# Fitting a minibinder to a helix-turn-helix protein

The starting design is a 65-residue minibinder with three strands and two helices. It rests its sheet against the strands and neighboring loops of its target, a helix-turn-helix DNA binding domain protein.

Target sequence: MLGAGQGPSFANMSDSIGYVYVQVADKVEADIRAGRLPVGSRLPNERDMGSQYGVAHGTARRAVQELRDRGLVVTLPNKGTFVVEPPKA

Starting design: QYNYLAFKVYTPLSEKVIEKFEEKGFEVYYANGRPVVLMRSSGADIPELYEKMRKILLKIIKENQ

Predicted starting complex, target first:
Amino acid sequence: MLGAGQGPSFANMSDSIGYVYVQVADKVEADIRAGRLPVGSRLPNERDMGSQYGVAHGTARRAVQELRDRGLVVTLPNKGTFVVEPPKA
Amino acid sequence: QYNYLAFKVYTPLSEKVIEKFEEKGFEVYYANGRPVVLMRSSGADIPELYEKMRKILLKIIKENQ
């Protein structure tokens, strides 16, 4: 079975309990904590995140808001959204 | 051309520290009442660059606070 080289898609994640935007946020948090998304770096914009994760732009925007609420990113107008040091688990 | 590296600061920055950061080419912004310091970045070697710059920024804060 060939796996596509695309990032994960959350459009059909029926085995996860909860909203799709939470599932996207959980994946991004895991990537931040694993160092796959380095502290200080800029995330893709919400449109590109939607394409990357296979979700609508509004879902990606909601996921970014969730990440802000978790203290994992900060958004600076006209500069983007940046990974910050995660709070201790 | 818009690669940046961001440092969230967990203490207030005095006017003197902000002036020093701007003299050195850093940009200072605020998000939710906390300072965020930006610098331009090539996007390479981010973990190493982040740690190096974090130490430099902390030294500037200590010396000018």

Target residues are always labelled as such, and all others belong to the binder. On strand 1, A6 forms a backbone hydrogen bond with target G40 and touches target F82, while K8 lies against target V74 and V84. Y4, E27, Y29 and L38 surround target K79. A31 and V36 meet target V74, and helix 2 sets I46 and Y50 along the target's P38 to G40 loop.

All structures and effects here come from comparing computed models of the complex, not from measurements. Each step mutates the template, meaning the best design so far.

## The sheet and its surroundings

Problem 1: What does N3→E + E27→K + Y29→E do to the starting design?

Solution: Predicted binding is far weaker, and the template stays. E27 originally forms a salt bridge with target K79, Y29 leans on target L76 and K79, and N3 grazes target R42. The mutant cannot be placed reliably. Repulsion between K27 and target K79 is a plausible cause, though no mutation is isolated.

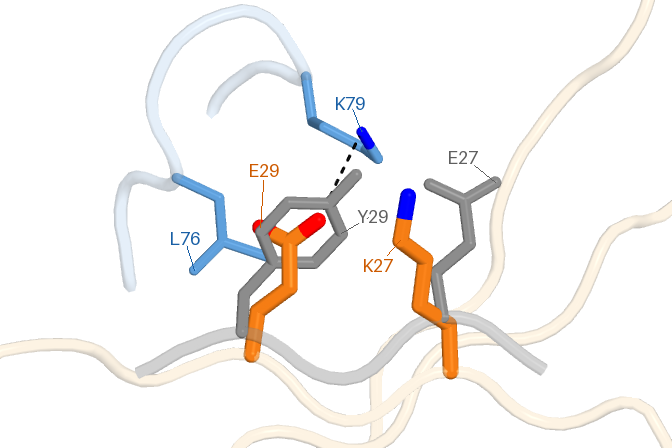
Y29→E and E27→K beside target L76 and K79, with old side chains gray, new ones orange and target residues blue. Only one of the repeated predictions is pictured each time, with dashes for its possible hydrogen bonds; some don't hold up in repeat predictions, and the text doesn't count them.

Problem 2: How does K8→L + A44→T + R54→K fare?

Solution: It is predicted to improve binding and becomes the template. L8 touches target V74 and V84 as lysine does, but an uncharged, hydrophobic side chain probably suits those valines better. On helix 2, K54 gains a salt bridge to target E85, and Y50 now hydrogen bonds to the same glutamate. The loop residue T44 stays clear of the target. The combination comes out ahead even though V36 loses target V74 and E51 sits near the like charge of target E85.

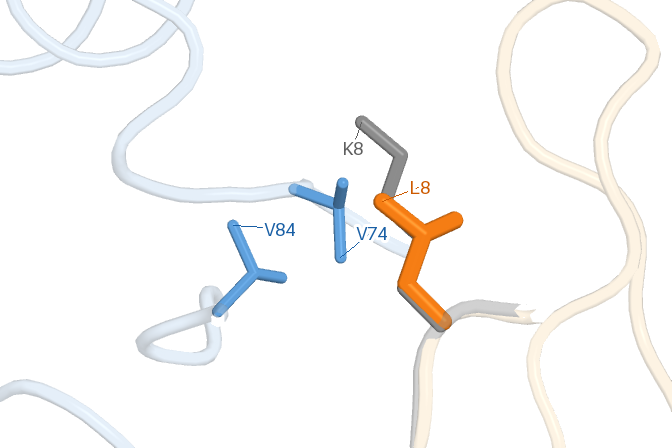
K8→L next to target V74 and V84.

Problem 3: Does R34→L, on strand 3, matter?

Solution: The mutation is predicted to be beneficial and is carried forward. Neither arginine nor leucine holds a contact with the target here, but nearby V36 regains target V74. The effect may therefore be indirect, through how the strand sits.

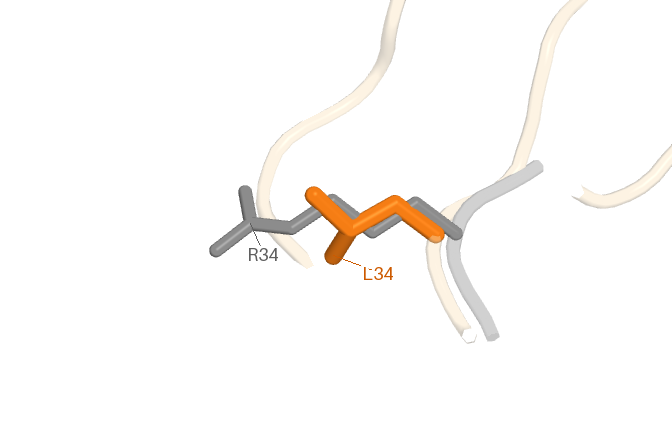
R34→L, with no target residue close enough to draw.

Problem 4: What about E22→K + Q65→N, in helix 1 and at the chain's end?

Solution: Predicted binding is stronger, and both mutations join the template. One reverses a charge and the other shortens a polar side chain, but neither position engages the target before or after. The contacts do not explain the gain.

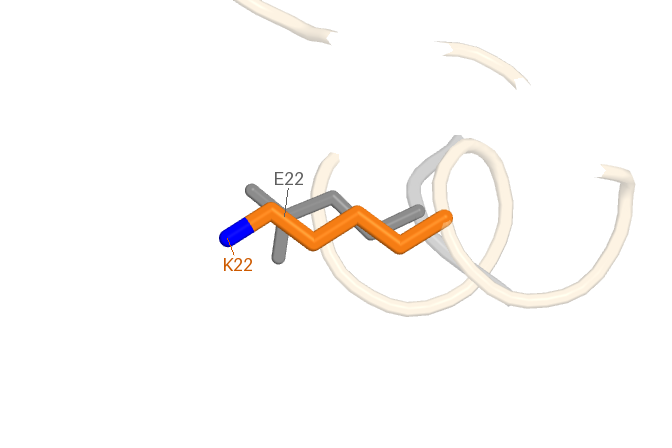
E22→K, with no target residue in range.

Problem 5: What happens when F7→L + Y29→A removes two aromatic rings from the sheet?

Solution: The pair is predicted to be neutral, so the template is unchanged. L7 gives up a faint brush with target E85. A29 still reaches target L76 but loses target K79, and V36 slips off target V74. The ring at position 29 appears dispensable despite its place in the interface.

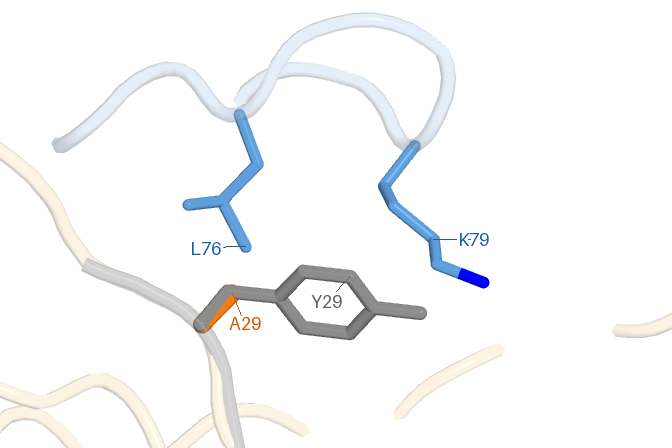
Y29→A beside target L76 and K79.

## The helices and loops behind the interface

Problem 6: How does helix 2 respond to I56→E + L57→V?

Solution: This design is more likely to bind, by the model, and becomes the template. Neither the added charge nor the smaller hydrophobic residue meets the target, and nor do the originals. Elsewhere, A31 gains contact with target V74 while L5 draws back from target G40, which suggests a small resettling of the sheet.

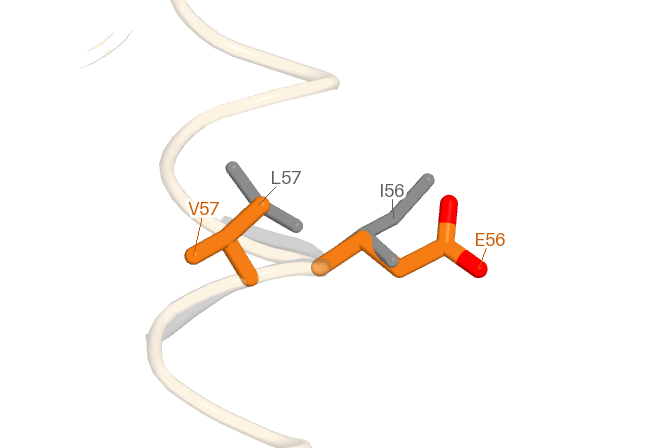
I56→E and L57→V, with no target residue near enough to show.

Problem 7: What follows from T11→Q + R40→P + L58→D?

Solution: The set is predicted to impair binding and is dropped. None of these positions holds on to the target in either design, and L38 even gains target F82, so contacts offer no explanation. Proline removes a backbone hydrogen bond donor from strand 3, and aspartate is a poor helix former for helix 2. Either might strain the fold, although the loop mutation cannot be excluded.

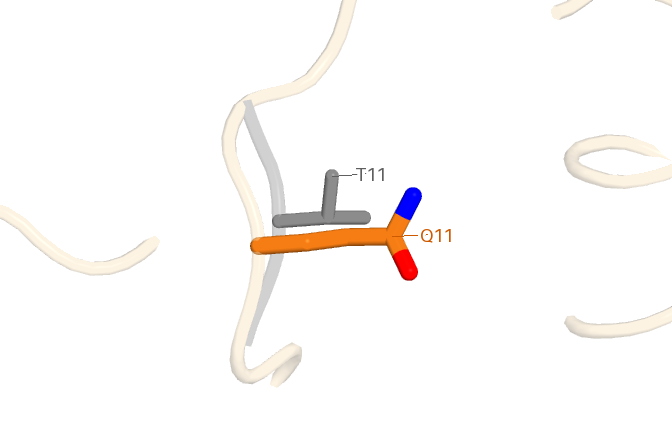
T11→Q, with no target residue nearby.

Problem 8: Does adding positive charge to the helices with E19→R + L49→K change anything?

Solution: Predicted binding is about the same, and the template stands. Both positions remain out of contact with the target, so the new charges seem to find no partner there.

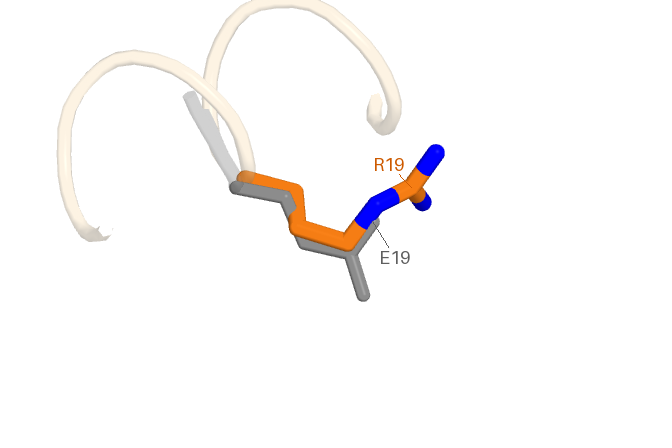
E19→R, with no target residue within drawing distance.

## Strand 1 and its neighbors

Problem 9: What does Q1→S do at the start of the chain?

Solution: It is predicted to be neutral and is not kept. Neither polar side chain settles against the target from this terminal loop.

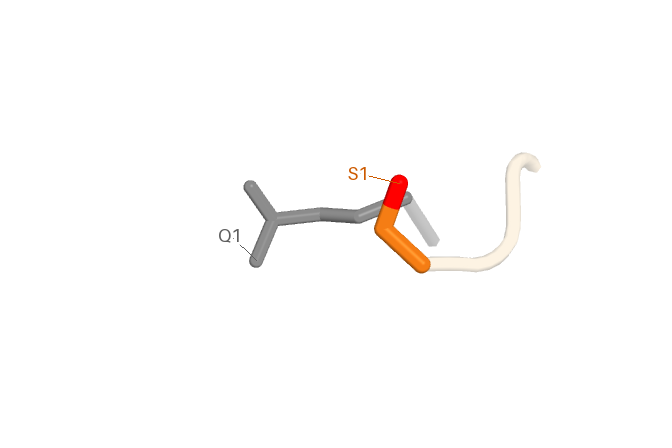
Q1→S, with no target residue close by.

Problem 10: How does strand 1 take L5→M + L8→K?

Solution: The pair is predicted to weaken binding, so both leucines stay. M5 rests on target G40, where L5 only skims target G40 and S41. K8 keeps target V84 but loses target V74. Together with step 2, this suggests that the target's valines favor leucine at position 8, though neither step tests it alone.

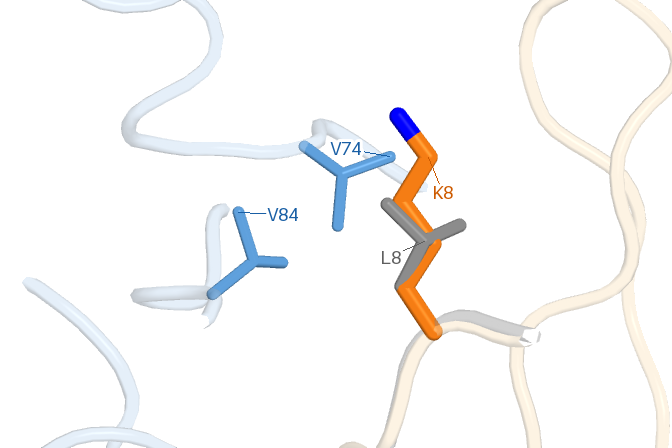
L8→K next to target V74 and V84.

Problem 11: What comes of placing two asparagines in the sheet with A6→N + Y29→N?

Solution: The result is predicted to be strongly deleterious and is discarded. In the template, A6 pairs its backbone with target G40 and touches target F82, while Y29 meets target L76 and K79. The mutant has no dependable docked arrangement. Since position 29 tolerates alanine, suspicion falls on N6, a larger, polar residue in a close-fitting, hydrophobic spot.

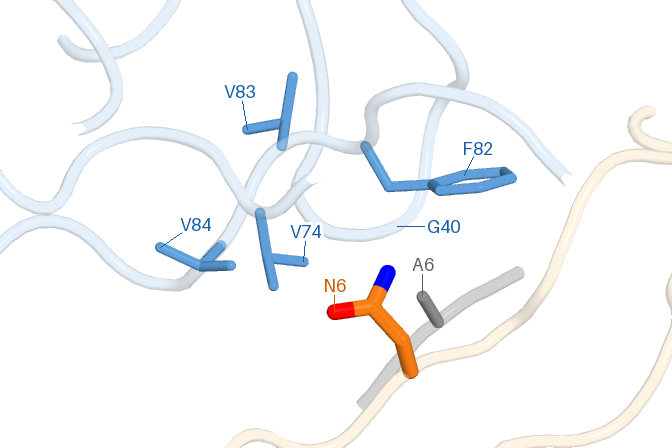
A6→N among target G40, V74, F82, V83 and V84.

Problem 12: Where does V17→A + Y29→D + N64→F lead?

Solution: Predicted binding holds level, and the template is retained. D29 keeps target L76 and replaces the ring's contact with target K79 by a salt bridge. Y4 now touches that lysine without its hydrogen bond, and V36 loses target V74, while L5 gains target G40 and L38 gains target F82. These changes may cancel. Helix positions 17 and 64 stay off the interface.

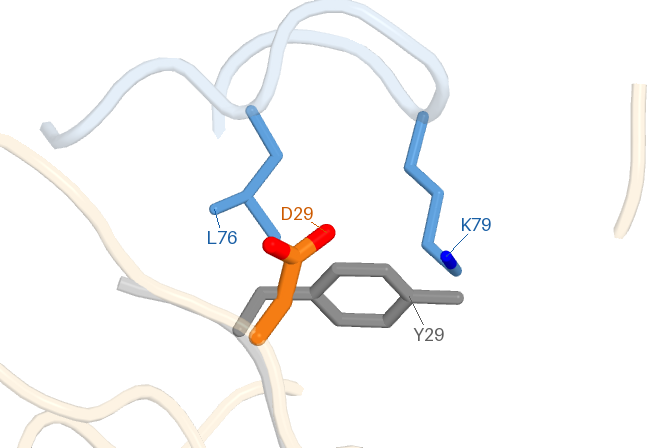
Y29→D beside target L76 and K79.

Problem 13: What is the effect of Y2→L, just before strand 1?

Solution: The model finds it about as likely to bind, so Y2 remains. Tyrosine only brushes target R42, whereas L2 makes a backbone hydrogen bond to it. Y2 makes such a bond in the starting design too, so it probably owes little to the side chain.

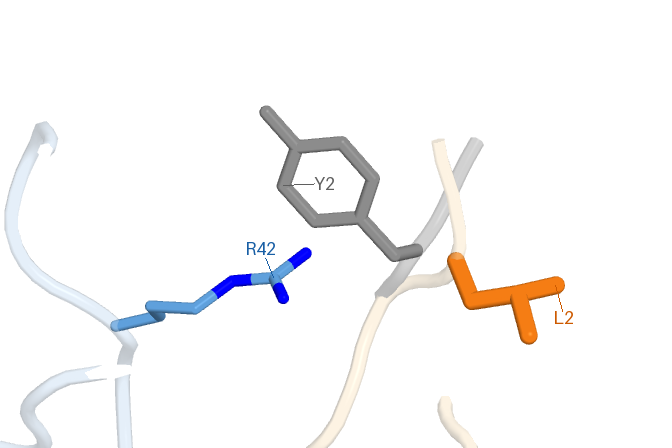
Y2→L near target R42.

## The sheet's central face and helix 2

Problem 14: How does Y29→F + A31→E + K54→F turn out?

Solution: It is far less likely to bind, by the model, and is not adopted. No trustworthy placement emerges, leaving only the old contacts as clues. F54 cannot form the salt bridge to target E85, and E31 puts a charge where alanine meets hydrophobic target V74. Both seem likelier causes than losing the hydroxyl at the tolerant position 29, but their effects are not separated.

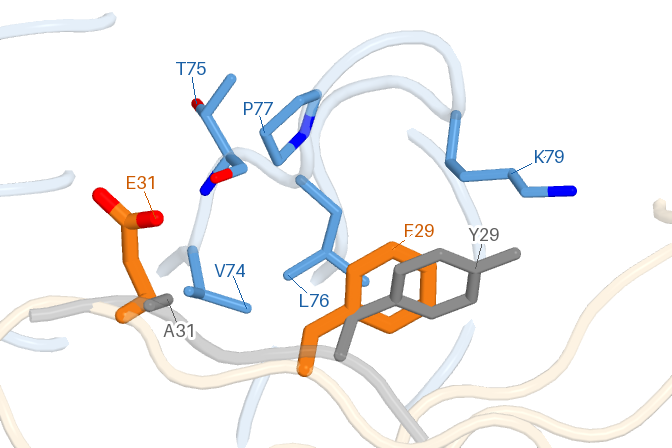
Y29→F and A31→E facing target V74, T75, L76, P77 and K79.

Problem 15: What does N64→F do by itself?

Solution: Predicted binding is essentially unchanged, as is the template. At this end of helix 2, neither asparagine nor the larger aromatic ring finds a lasting partner on the target.

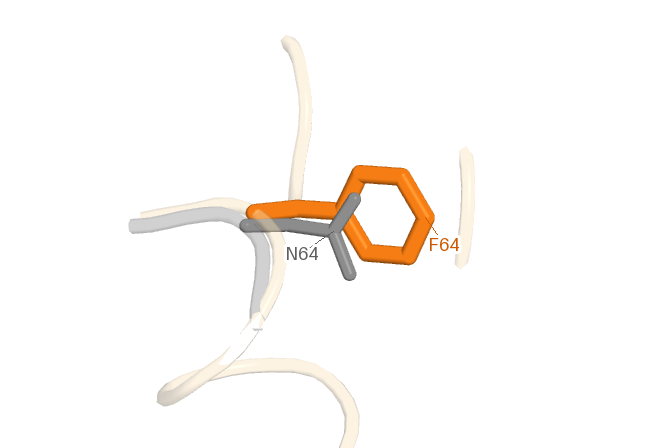
N64→F, with no target residue close enough to appear.

Problem 16: What happens when A6→I + A31→L + L38→Y enlarges a side chain on each strand?

Solution: The trio is predicted to impair binding severely and is rejected. The binder shifts. I6 touches target V74, L76, F82 and V84, but its backbone bond to target G40 is gone. L31 hardly reaches target V74, and Y38 keeps target L76 while losing target K79. That lysine also loses its hydrogen bond with Y4, its salt bridge with E27 and its contact with Y29. The extra bulk seems to push the sheet out of position, and new contacts, such as Y29 with target P77, do not compensate.

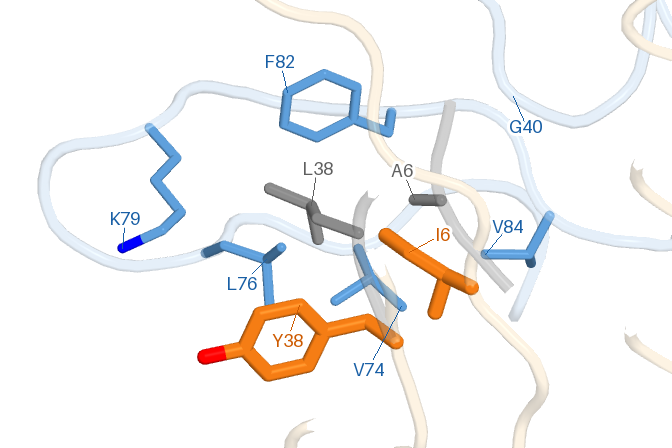
A6→I and L38→Y against target G40, V74, L76, K79, F82 and V84.

Problem 17: How does Y2→P + Y29→E + S41→T compare with the template?

Solution: It is predicted to be neutral and is left behind. E29 keeps target L76 and K79 and adds a salt bridge to the lysine. As in step 12, Y4 trades its hydrogen bond for simple contact and V36 loses target V74. In the loops, P2 loses a faint touch on target R42 and T41 stays clear. Glutamate's acceptability here points to the other mutations in step 1, most plausibly E27→K.

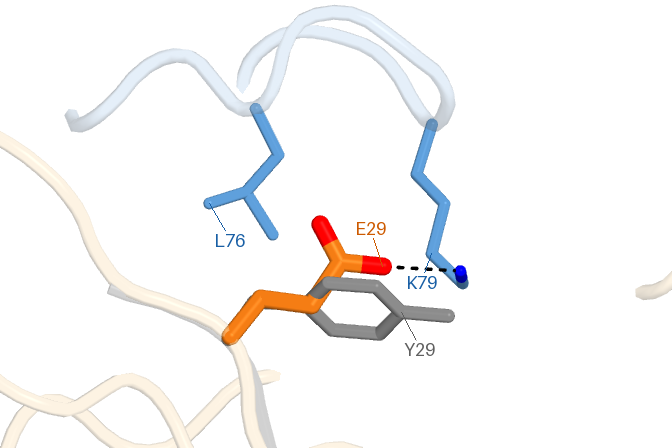
Y29→E beside target L76 and K79.

Problem 18: Does removing a charge from helix 2 with K62→A make a difference?

Solution: Predicted binding stays about where it is, and K62 is retained. Neither residue engages the target, so there is apparently little to gain or lose.

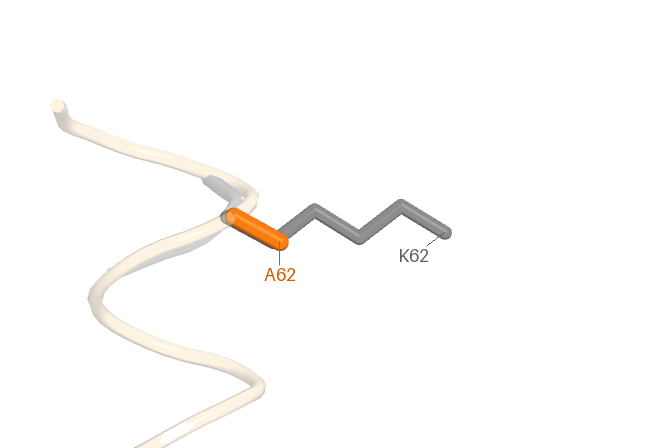
K62→A, with no target residue in range.

## What the target wants

The best design is the template from step 6, carrying K8→L + E22→K + R34→L + A44→T + R54→K + I56→E + L57→V + Q65→N. Its predicted binding is far stronger than the starting design's, and its interface is modelled with confidence.

Final design: QYNYLAFLVYTPLSEKVIEKFKEKGFEVYYANGLPVVLMRSSGTDIPELYEKMKKEVLKIIKENN

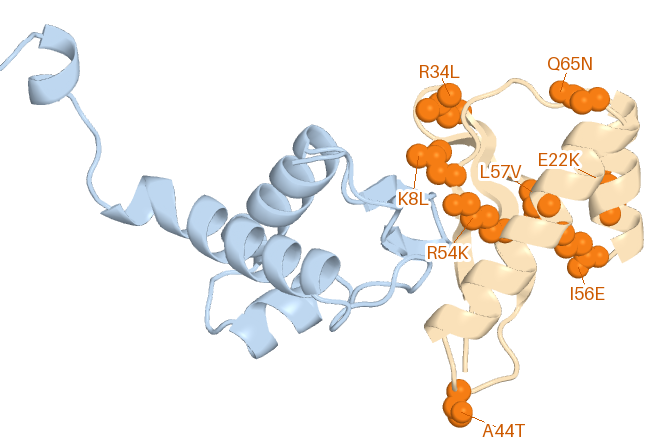
The whole final complex, with the target pale blue, the binder pale orange and side chains that differ from the start as orange spheres.

The predictions favor a sheet that lies close to the target. That means small residues at positions 6 and 31, with the backbone of A6 bonded to target G40. Around them, the aliphatic L8, V36 and L38 cover target V74, L76 and V84, while I46 and Y50 cover the target's P38 to G40 loop.

They also favor complementary partners for the target's charges: the acidic E27 and hydrogen-bonding Y4 for target K79, and the basic K54 and hydrogen-bonding Y50 for target E85. Position 29 is more permissive, accepting alanine, aspartate or glutamate without predicted gain. Positions outside the interface can help too, for reasons the contacts leave unclear.

The cautions are inferred from combined mutations. The predictions favor avoiding a positive charge at position 27, polar or bulky residues at 6 and 31, added bulk at 38, loss of the charge at 54, and residues likely to disturb the supporting strands and helices.